Our target was a nucleotidyl transferase of the AbiEii/AbiGii toxin family, from unclassified Bdellovibrionales. Its binding site centered on an exposed strand, flanked by helices and loops.

The target had this sequence: MKTLDIKLMKKFLKLAGSELAGEWLLVGGTLLPAIGLLVRTTVDIDIVGLGPKERAQTLELMQIADKLGLSIESINQAAAFFLKNVKHQKSDLIPIVKGPKATVFRPSVWLYWSLKIKRLSESDLIDCKEYFQFCRNSGDEIEIKALKQLVVSTARKTAEADRTARLQSLLRLL

The binder, a 114-residue nanobody, started as: QVQLVESGGGLVQVGGSLRLSCVVSGSIFANSIAGWYRQAPGKRREMVADIDIIGSTNYAGSVKGRFTISRDNAKKTSYLQMNNVKPEDTGVYYCRLENAGDYWGQGTQVTVSS

The two are predicted to dock like this:
């Protein structure tokens, strides 16, 4: 099983821009090596088509995986189910790749946290913290109040002590 | 604070070459889409070229094959190489950075003379 490094992610992004069509959002742990951060090992490419026509491009994604020497299980659109339940604005989509056929976006920190916060595993917590620091260092306009509301509302819905502690750890960043 | 400073503009003969530079203050350069736009008198500002974070380029049809955009992340600089310039290339050239914010330089004049 091939691990994702910065070089492999750049090759993936180049192929995504040239071989996919439409608008795509890079999410999950995959986002970090794509922007030059090696925080932890990951084996999956988490990318979501922003509309139904994009999401139907399964064959194109399989062909990209084959060109990169990755298994077809390495490319994952599961975040599409969570994205449907998150009301985001155009400003939450920040372009990073403008290929001949496709544009790939990174999420705002609010959108990134929204997609991870219901589960918020230990690896999700690490990713959320690192991406927050990246966005601050990039000069992104971060709506701190909105992030606090997201975390507090999620904490009110959970009884699990470990996840509550991880949510409070996110609040301490803010 | 992000500042974009263009240089390299000036007078160039038809068929000649000119290289524009845009130096960016700030750490955001490597993760931004860098672009060059131009505005001729009485016309709207138009895209000339852009280059994304992985080096993929896009060009307006009117400059494709004559202009080349490039970037040097270590120097936080984007470049526009203008070859075989035509009178219609005359205008003010603006560098742009596209990230969560949208940043523009103040512009540099390019004048193509016969």
């Amino acid at each position: 099983m091939k691990t994702l490094d910065i070089k492999l992610m750049k090759k993936f992004l180049k192929l995504a821009g040239s071989e996919l069509a439409g608008e795509w959002l890079l999410v999950g742990g995959t986002l970090l090596p794509a922007i030059g951060l090696l925080v932890r090992t990951t084996v999956d490419i988490d990318i979501v088509g922003l509309g139904p026509k994009e999401r139907a491009q399964t064959l194109e994604l399989m062909q990209i995986a084959d060109k990169l020497g990755l298994s077809i299980e390495s490319i994952n659109q599961a975040a599409a189910f969570f994205l449907k339940n998150v009301k985001h604005q155009k400003s939450d989509l920040i372009p990073i790749v403008k290929g001949p056929k496709a544009t790939v976006f990174r999420p705002s920190v609010w959108l990134y946290w929204s997609l991870k916060i219901k589960r918020l595993s230990e690896s999700d917590l690490i990713d959320c913290k690192e991406y927050f620091q990246f966005c601050r260092n990039s000069g992104d306009e971060i709506e701190i109040k909105a992030l606090k509301q997201l975390v507090v509302s999620t904490a009110r819905k959970t009884a699990e002590a470990d996840r509550t502690a991880r949510l409070q750890s996110l609040l301490r960043l803010l | 604070q992000v500042q974009l400073v263009e240089s390299g503009g000036g007078l160039v003969q038809v068929g000649g070459s000119l290289r524009l530079s845009c130096v960016v203050s700030g750490s955001i350069f490597a993760n931004s889409i860098a672009g060059w736009y131009r505005q001729a008198p009485g016309k709207r500002r138009e895209m000339v070229a852009d280059i994304d974070i992985i080096g993929s380029t896009n060009y307006a049809g009117s400059v494709k094959g004559r202009f080349t955009i490039s970037r040097d992340n270590a120097k936080k600089t984007s470049y526009l190489q203008m070859n075989n310039v035509k009178p219609e290339d005359t205008g003010v050239y603006y560098c742009r950075l596209e990230n969560a914010g949208d940043y523009w330089g103040q512009g540099t004049q390019v004048t193509v003379s016969s």

Numbering runs sequentially along each chain, with no antibody scheme. All the structures and binding effects here were computed, and none was measured.

At the start, all three binding loops met the target strand from Ile94 to Lys98. CDR1 also reached the target helix around Phe134, and CDR2 the helix around Leu13. Each round made one mutation in the working design, the best sequence up to that point, and was judged against it.

We began in CDR1 with I33A, and predicted binding was greatly reduced. The binder's Ile33 had rested against Pro95, Ile96 and Lys98 of the target strand. With alanine, the complex could not be modelled reliably. A lone methyl group probably left too much of that space unfilled.

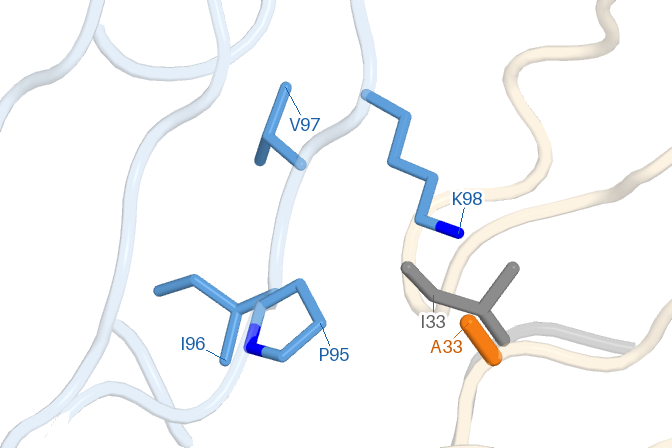
I33A beside target Pro95, Ile96 and Lys98, with the old side chain in gray, the new one in orange and the target's residues in blue. Dashes in these pictures mark polar contacts in a single prediction; the text follows the consensus of the predictions, so the two can differ.

I53Y, in CDR2, was computed to be strongly unfavorable. The binder's Ile53 had touched target Ile96 and shared a backbone-to-backbone hydrogen bond with it. Tyrosine kept the contact and bonded to the backbone of target Ala34, but the backbone pairing disappeared, and binder Arg96 came near the similarly charged target Lys98. Accommodating the ring may have pulled the loop away from the strand.

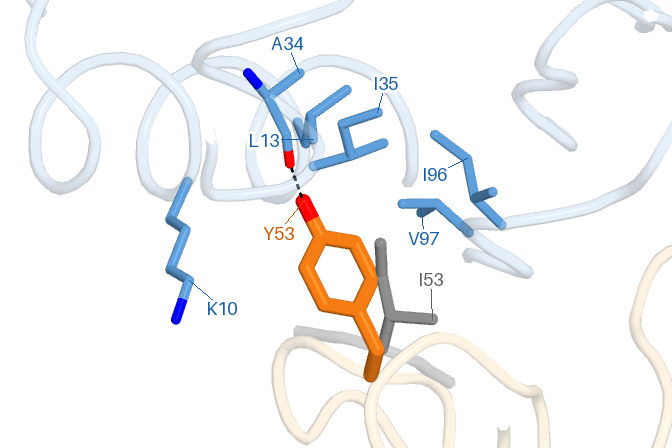
I53Y with target Ala34, Ile96 and Val97.

The next round tried E98I in CDR3, which was predicted to weaken binding. The binder's Glu98 had lain against target Pro95 and formed a salt bridge with target Lys98. Isoleucine preserved only the proline contact, which suggested that the charge was a useful part of this side chain.

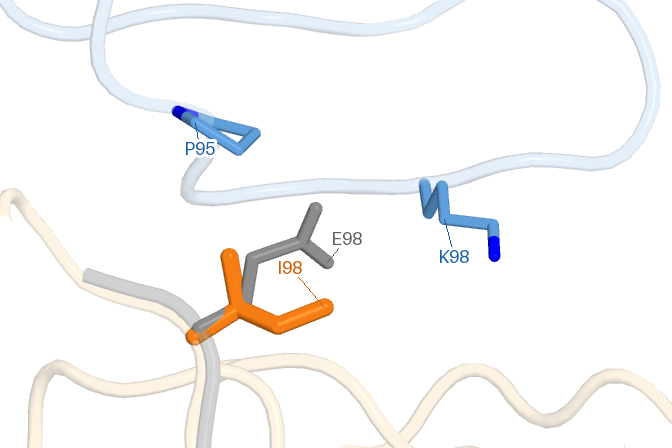
E98I next to target Pro95 and Lys98.

With I54E, in CDR2, predicted binding was sharply reduced. The binder's Ile54 had nestled among target Lys10, Leu13, Lys14 and Val97, and the variant gave no dependable binding geometry. Nearby lysines can look inviting for an acid, but their stems are hydrocarbon, and burying a charge beside leucine and valine was probably costly.

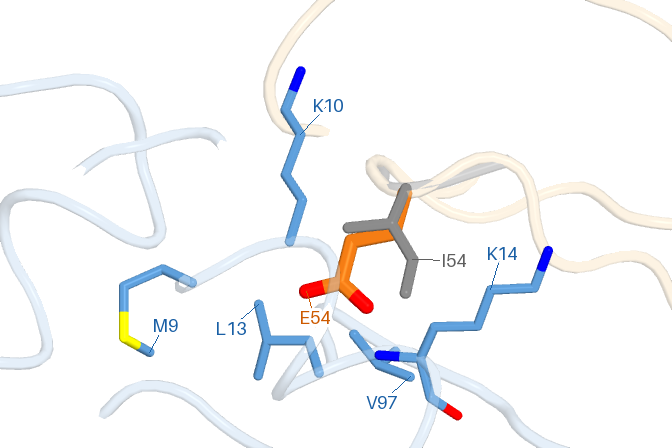
I54E laid onto the earlier design's pose, among target Lys10, Leu13, Lys14 and Val97.

With N99R, in CDR3, predicted binding was improved. The binder's Asn99 had hydrogen-bonded to target Arg106. Arginine instead formed a salt bridge with target Asp140 and a hydrogen bond to the backbone of target Ser138. Around it, binder Asn31 gained a hydrogen bond to that serine, and binder Ile28 moved from the serine to target Gly139.

There were apparent costs. The new arginine sat near target Arg106, and binder Arg96 near target Lys98, all positively charged, while binder Ile54 and Ala100 lost touch with target Lys10 and Ile94, respectively. The new bonds presumably outweighed these, and N99R entered the working design.

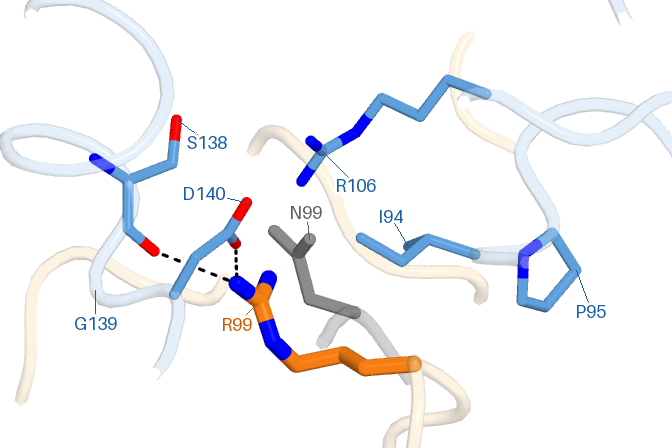
N99R with target Arg106, Ser138 and Asp140.

S56N, in CDR2, left predicted binding essentially unchanged. The binder's Ser56 had only grazed target Lys14, whereas asparagine hydrogen-bonded to it, and binder Arg96 was no longer close to target Lys98. An exposed hydrogen bond competes with water, which may be why this brought no clear gain. Serine stayed.

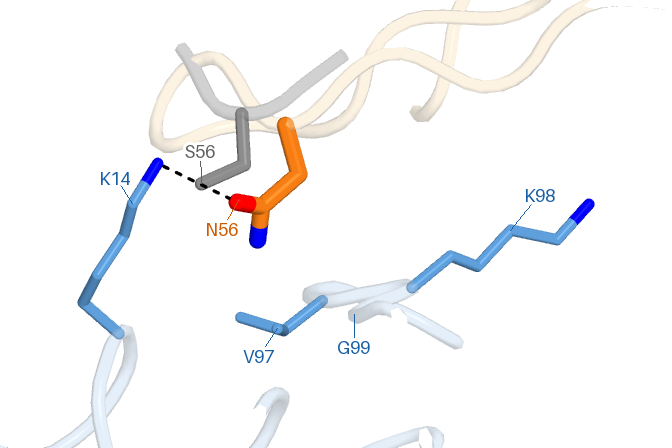
S56N near target Lys14, Val97 and Lys98.

Back in CDR1, I33W was predicted to weaken binding severely. Where isoleucine had fitted against target Pro95, Ile96 and Lys98, tryptophan yielded no trustworthy model of the complex. Taken with the alanine result, this suggested a space of rather definite size, which tryptophan overfilled.

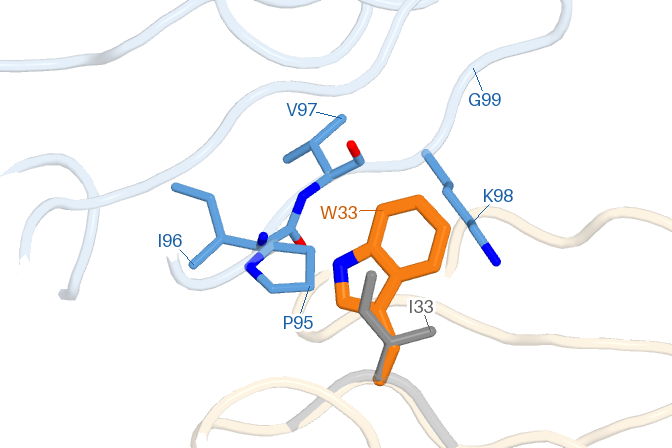
I33W laid onto the earlier design's pose, beside target Pro95, Ile96 and Lys98.

A100I, in CDR3, was computed to be highly unfavorable. In the working design, Ala100 touched target Ser91, and isoleucine met target Ile94 instead. Binder Ile28 regained its contact with target Ser138, but binder Asn31 lost its hydrogen bond there. The branched side chain may have shifted how the nanobody sat, although the contacts did not explain so large a loss.

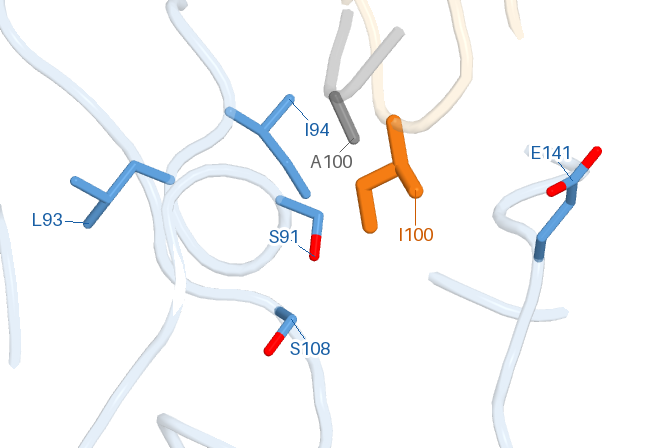
A100I with target Ser91 and Ile94.

We returned to binder position 99 with R99Y, and predicted binding was reduced. Tyrosine lay against target Ile94 and Asp140 and hydrogen-bonded to target Arg106 and Asp140. However, the salt bridge was gone, as were the contacts of binder Glu98 with target Pro95 and binder Ala100 with target Ser91. Even a well-connected neutral side chain apparently could not replace arginine.

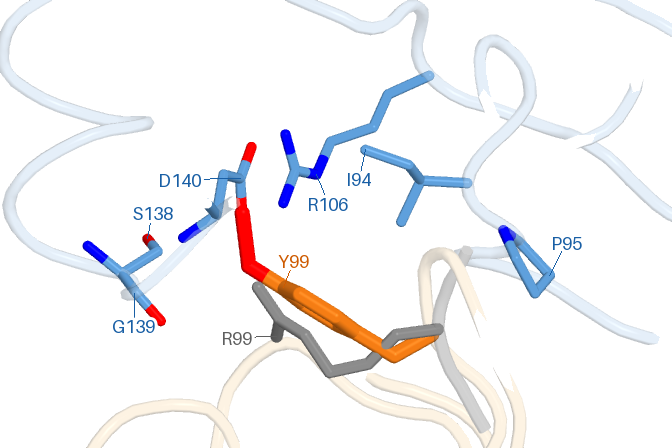
R99Y among target Ile94, Arg106 and Asp140.

Then came D52M in CDR2, predicted to weaken binding greatly. The binder's Asp52 had sat against target Val97 and hydrogen-bonded to the backbone of target Lys98. With methionine, the nanobody's placement became uncertain. A longer, nonpolar side chain was probably unable to maintain that short polar link to the strand.

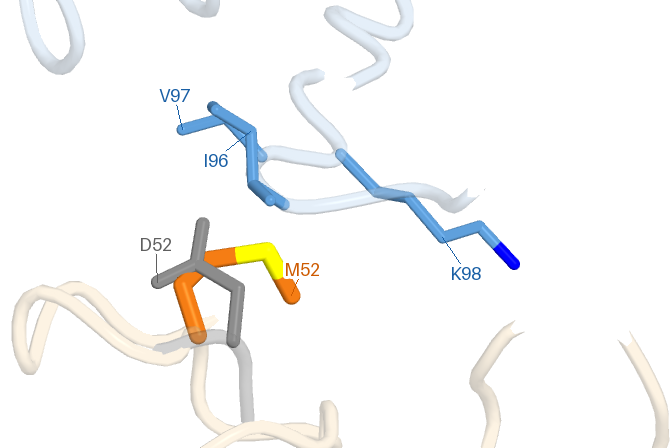
D52M beside target Ile96, Val97 and Lys98.

Further along CDR2, N58Y was computed to be unfavorable. The binder's Asn58 had also hydrogen-bonded to the backbone of target Lys98. Tyrosine gave that up to lean on target Pro100, while binder Asp50 added close contact with target Lys98. Aromatic rings often sit well on proline, but here the hydrogen bond seemed to be worth more.

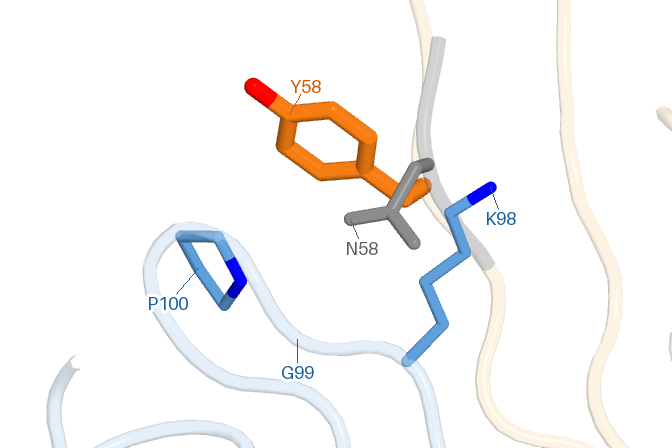
N58Y near target Lys98, Gly99 and Pro100.

In the following round, R99K in CDR3 reduced predicted binding. Like arginine, lysine formed the salt bridge with target Asp140 and bonded to the backbone of target Ser138. The differences lay elsewhere. Among them, binder Asn31 lost its hydrogen bond to that serine, binder Ala100 moved from target Ser91 to Ile94, and binder Tyr103 gained a bond to the backbone of target Gly139. These exchanges offered no clear explanation, though arginine's broad, flat tip may have fitted better.

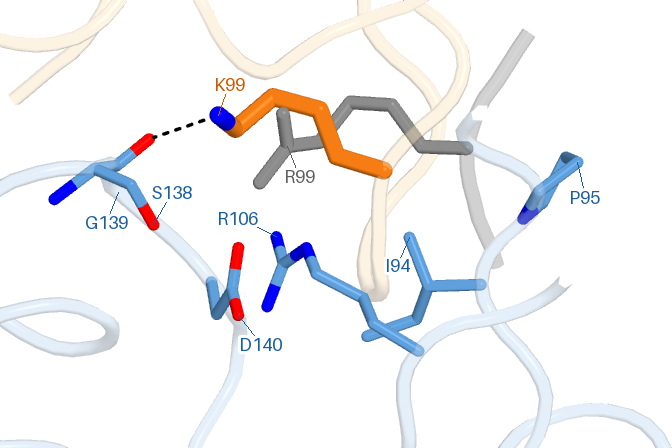
R99K with target Ser138, Gly139 and Asp140.

At the same position, R99E was computed to be strongly unfavorable. Glutamate put a negative charge beside target Asp140, replacing the salt bridge with repulsion, and lost the bond to the backbone of target Ser138. CDR1 rearranged too, as binder Ser27 lost its hydrogen bond to target Asn137 and binder Asn31 switched from target Ser138 to Ile35. Despite the nearby target Arg106, the aspartate appeared to set the charge preference here.

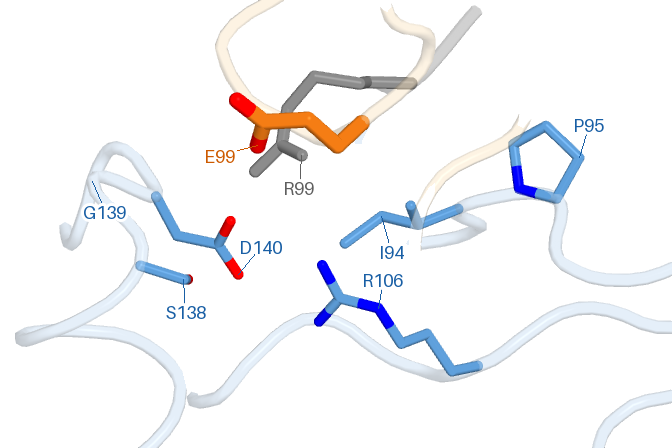
R99E beside target Arg106, Ser138 and Asp140.

I54F, in CDR2, was predicted to weaken binding. Isoleucine had touched target Leu13, Lys14 and Val97. Phenylalanine left Lys14 and spread to target Lys10, Ala34 and Ile96, while binder Glu98 lost contact with target Pro95. The penalty was milder than with glutamate, consistent with a hydrophobic patch that preferred a compact side chain.

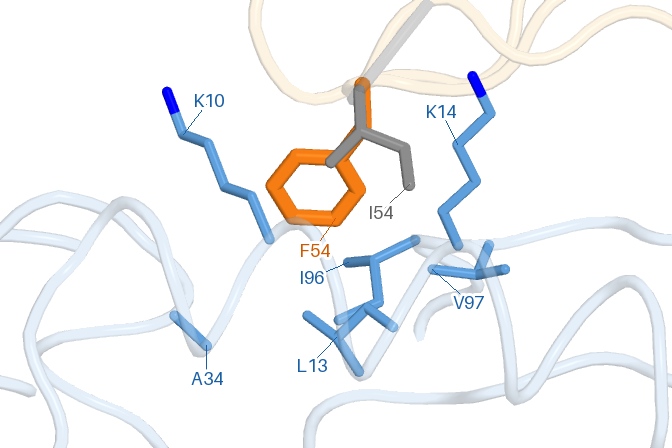
I54F among target Lys10, Leu13, Ala34, Ile96 and Val97.

G101R, in CDR3, was predicted to strengthen binding. The binder's Gly101 had made no consistent contact with the target, and arginine reached out to form a salt bridge with target Glu141. Binder Glu98 lost its contact with target Pro95 but kept its own salt bridge. The gain probably came from engaging another acid on the target loop already held by binder Arg99. G101R joined N99R in the working design.

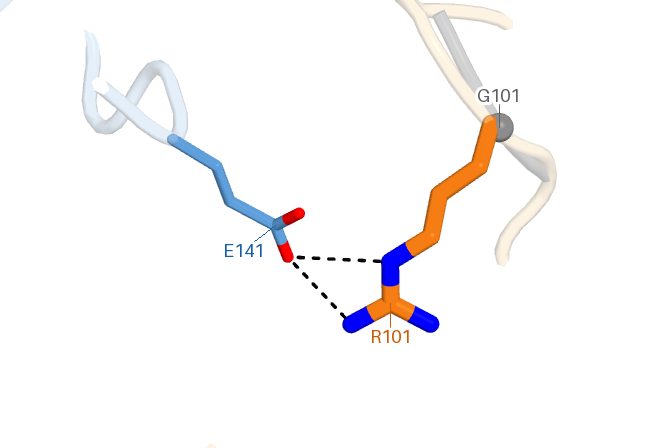
G101R with target Glu141.

With S27G, in CDR1, predicted binding was reduced. The binder's Ser27 had hydrogen-bonded to the backbone of target Asn137, whereas glycine merely brushed target Ser138. The missing bond was a plausible cause, and glycine may also have made the loop more flexible.

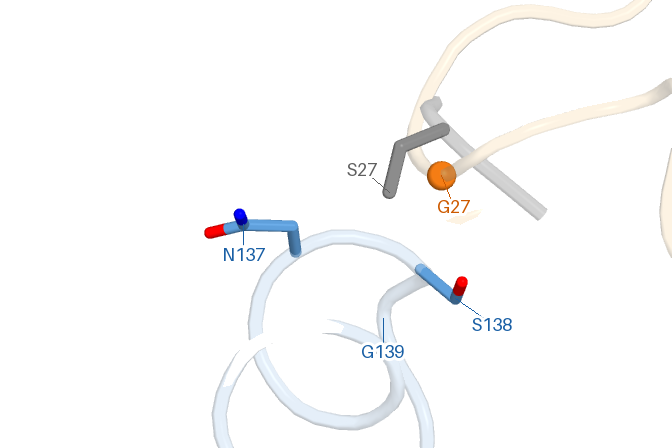
S27G near target Asn137 and Ser138.

I53T, in CDR2, was computed to be about neutral. Threonine retained isoleucine's contact and backbone pairing with target Ile96 and added a hydrogen bond to that residue's backbone, while binder Asn31 settled against target Ser138. Unlike tyrosine, threonine branches as isoleucine does, which may have preserved the fit. With no clear advantage, it was not carried forward.

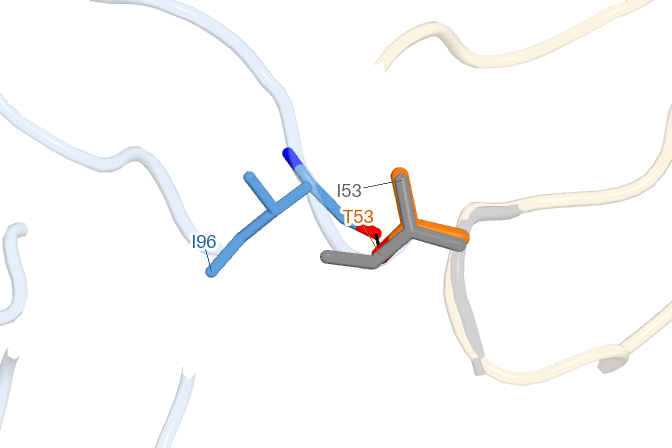
I53T beside target Ile96.

S27R, in CDR1, left predicted binding about the same. Arginine gave up serine's hydrogen bond to the backbone of target Asn137 and lay against that residue instead. This contact may have compensated in a way glycine could not, so the bond itself seemed replaceable. The working design kept serine.

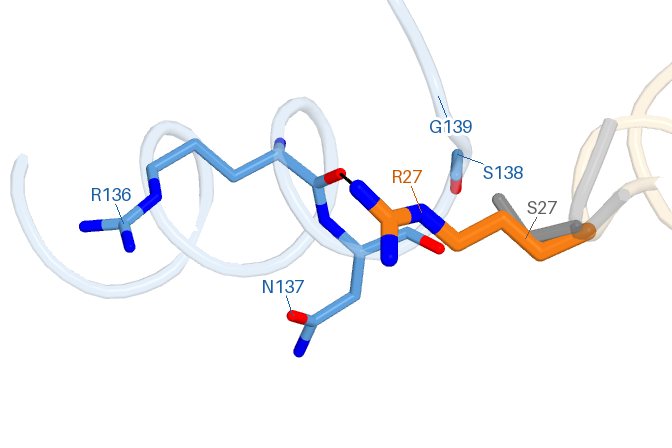
S27R with target Arg136, Asn137 and Ser138.

The best design overall therefore carried N99R and G101R, both in CDR3. Its predicted binding was greatly improved over the start, and its interface was modelled with confidence.

Its sequence was: QVQLVESGGGLVQVGGSLRLSCVVSGSIFANSIAGWYRQAPGKRREMVADIDIIGSTNYAGSVKGRFTISRDNAKKTSYLQMNNVKPEDTGVYYCRLERARDYWGQGTQVTVSS

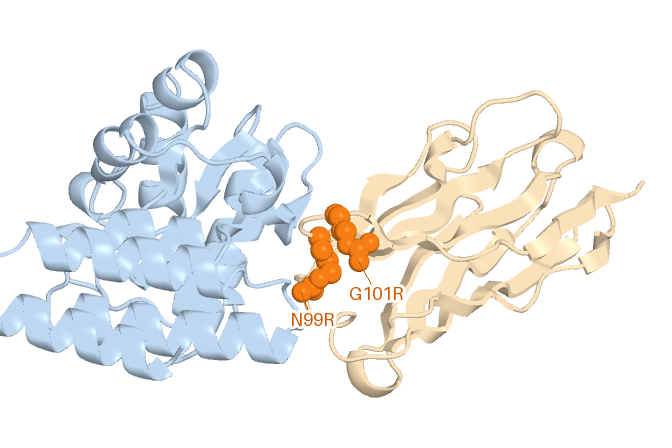
The whole final complex, with the target in pale blue, the binder in pale orange and the side chains that differ from the start as orange spheres.

So what did this target want from a binder? Along the central strand, the predictions favored close fit: medium-sized hydrophobic side chains at binder positions 33 and 54, and a branched one, isoleucine or threonine, at position 53, where the backbone paired with target Ile96. They favored short polar groups at binder Asp52 and Asn58, bonded to the backbone of target Lys98, and an acid at binder position 98 to meet that lysine's charge. Binder Asp50 also bridged to the lysine, though it was never varied.

At the target's acidic loop, the predictions favored arginines at binder positions 99 and 101, facing target Asp140 and Glu141, with a small alanine between them. Even lysine fell short at position 99. At the binder's edges there was some freedom, with asparagine tolerated at 56 and arginine, though not glycine, at 27.

The changes to avoid, by these predictions, were shrinking binder Ile33, adding bulk at binder positions 33, 53, 54 or 100, placing an acid at 54 or 99, and trading the polar links at 52, 58 or 98 for hydrophobic surface. The favored binder kept its fit along the strand and added complementary charge beside it.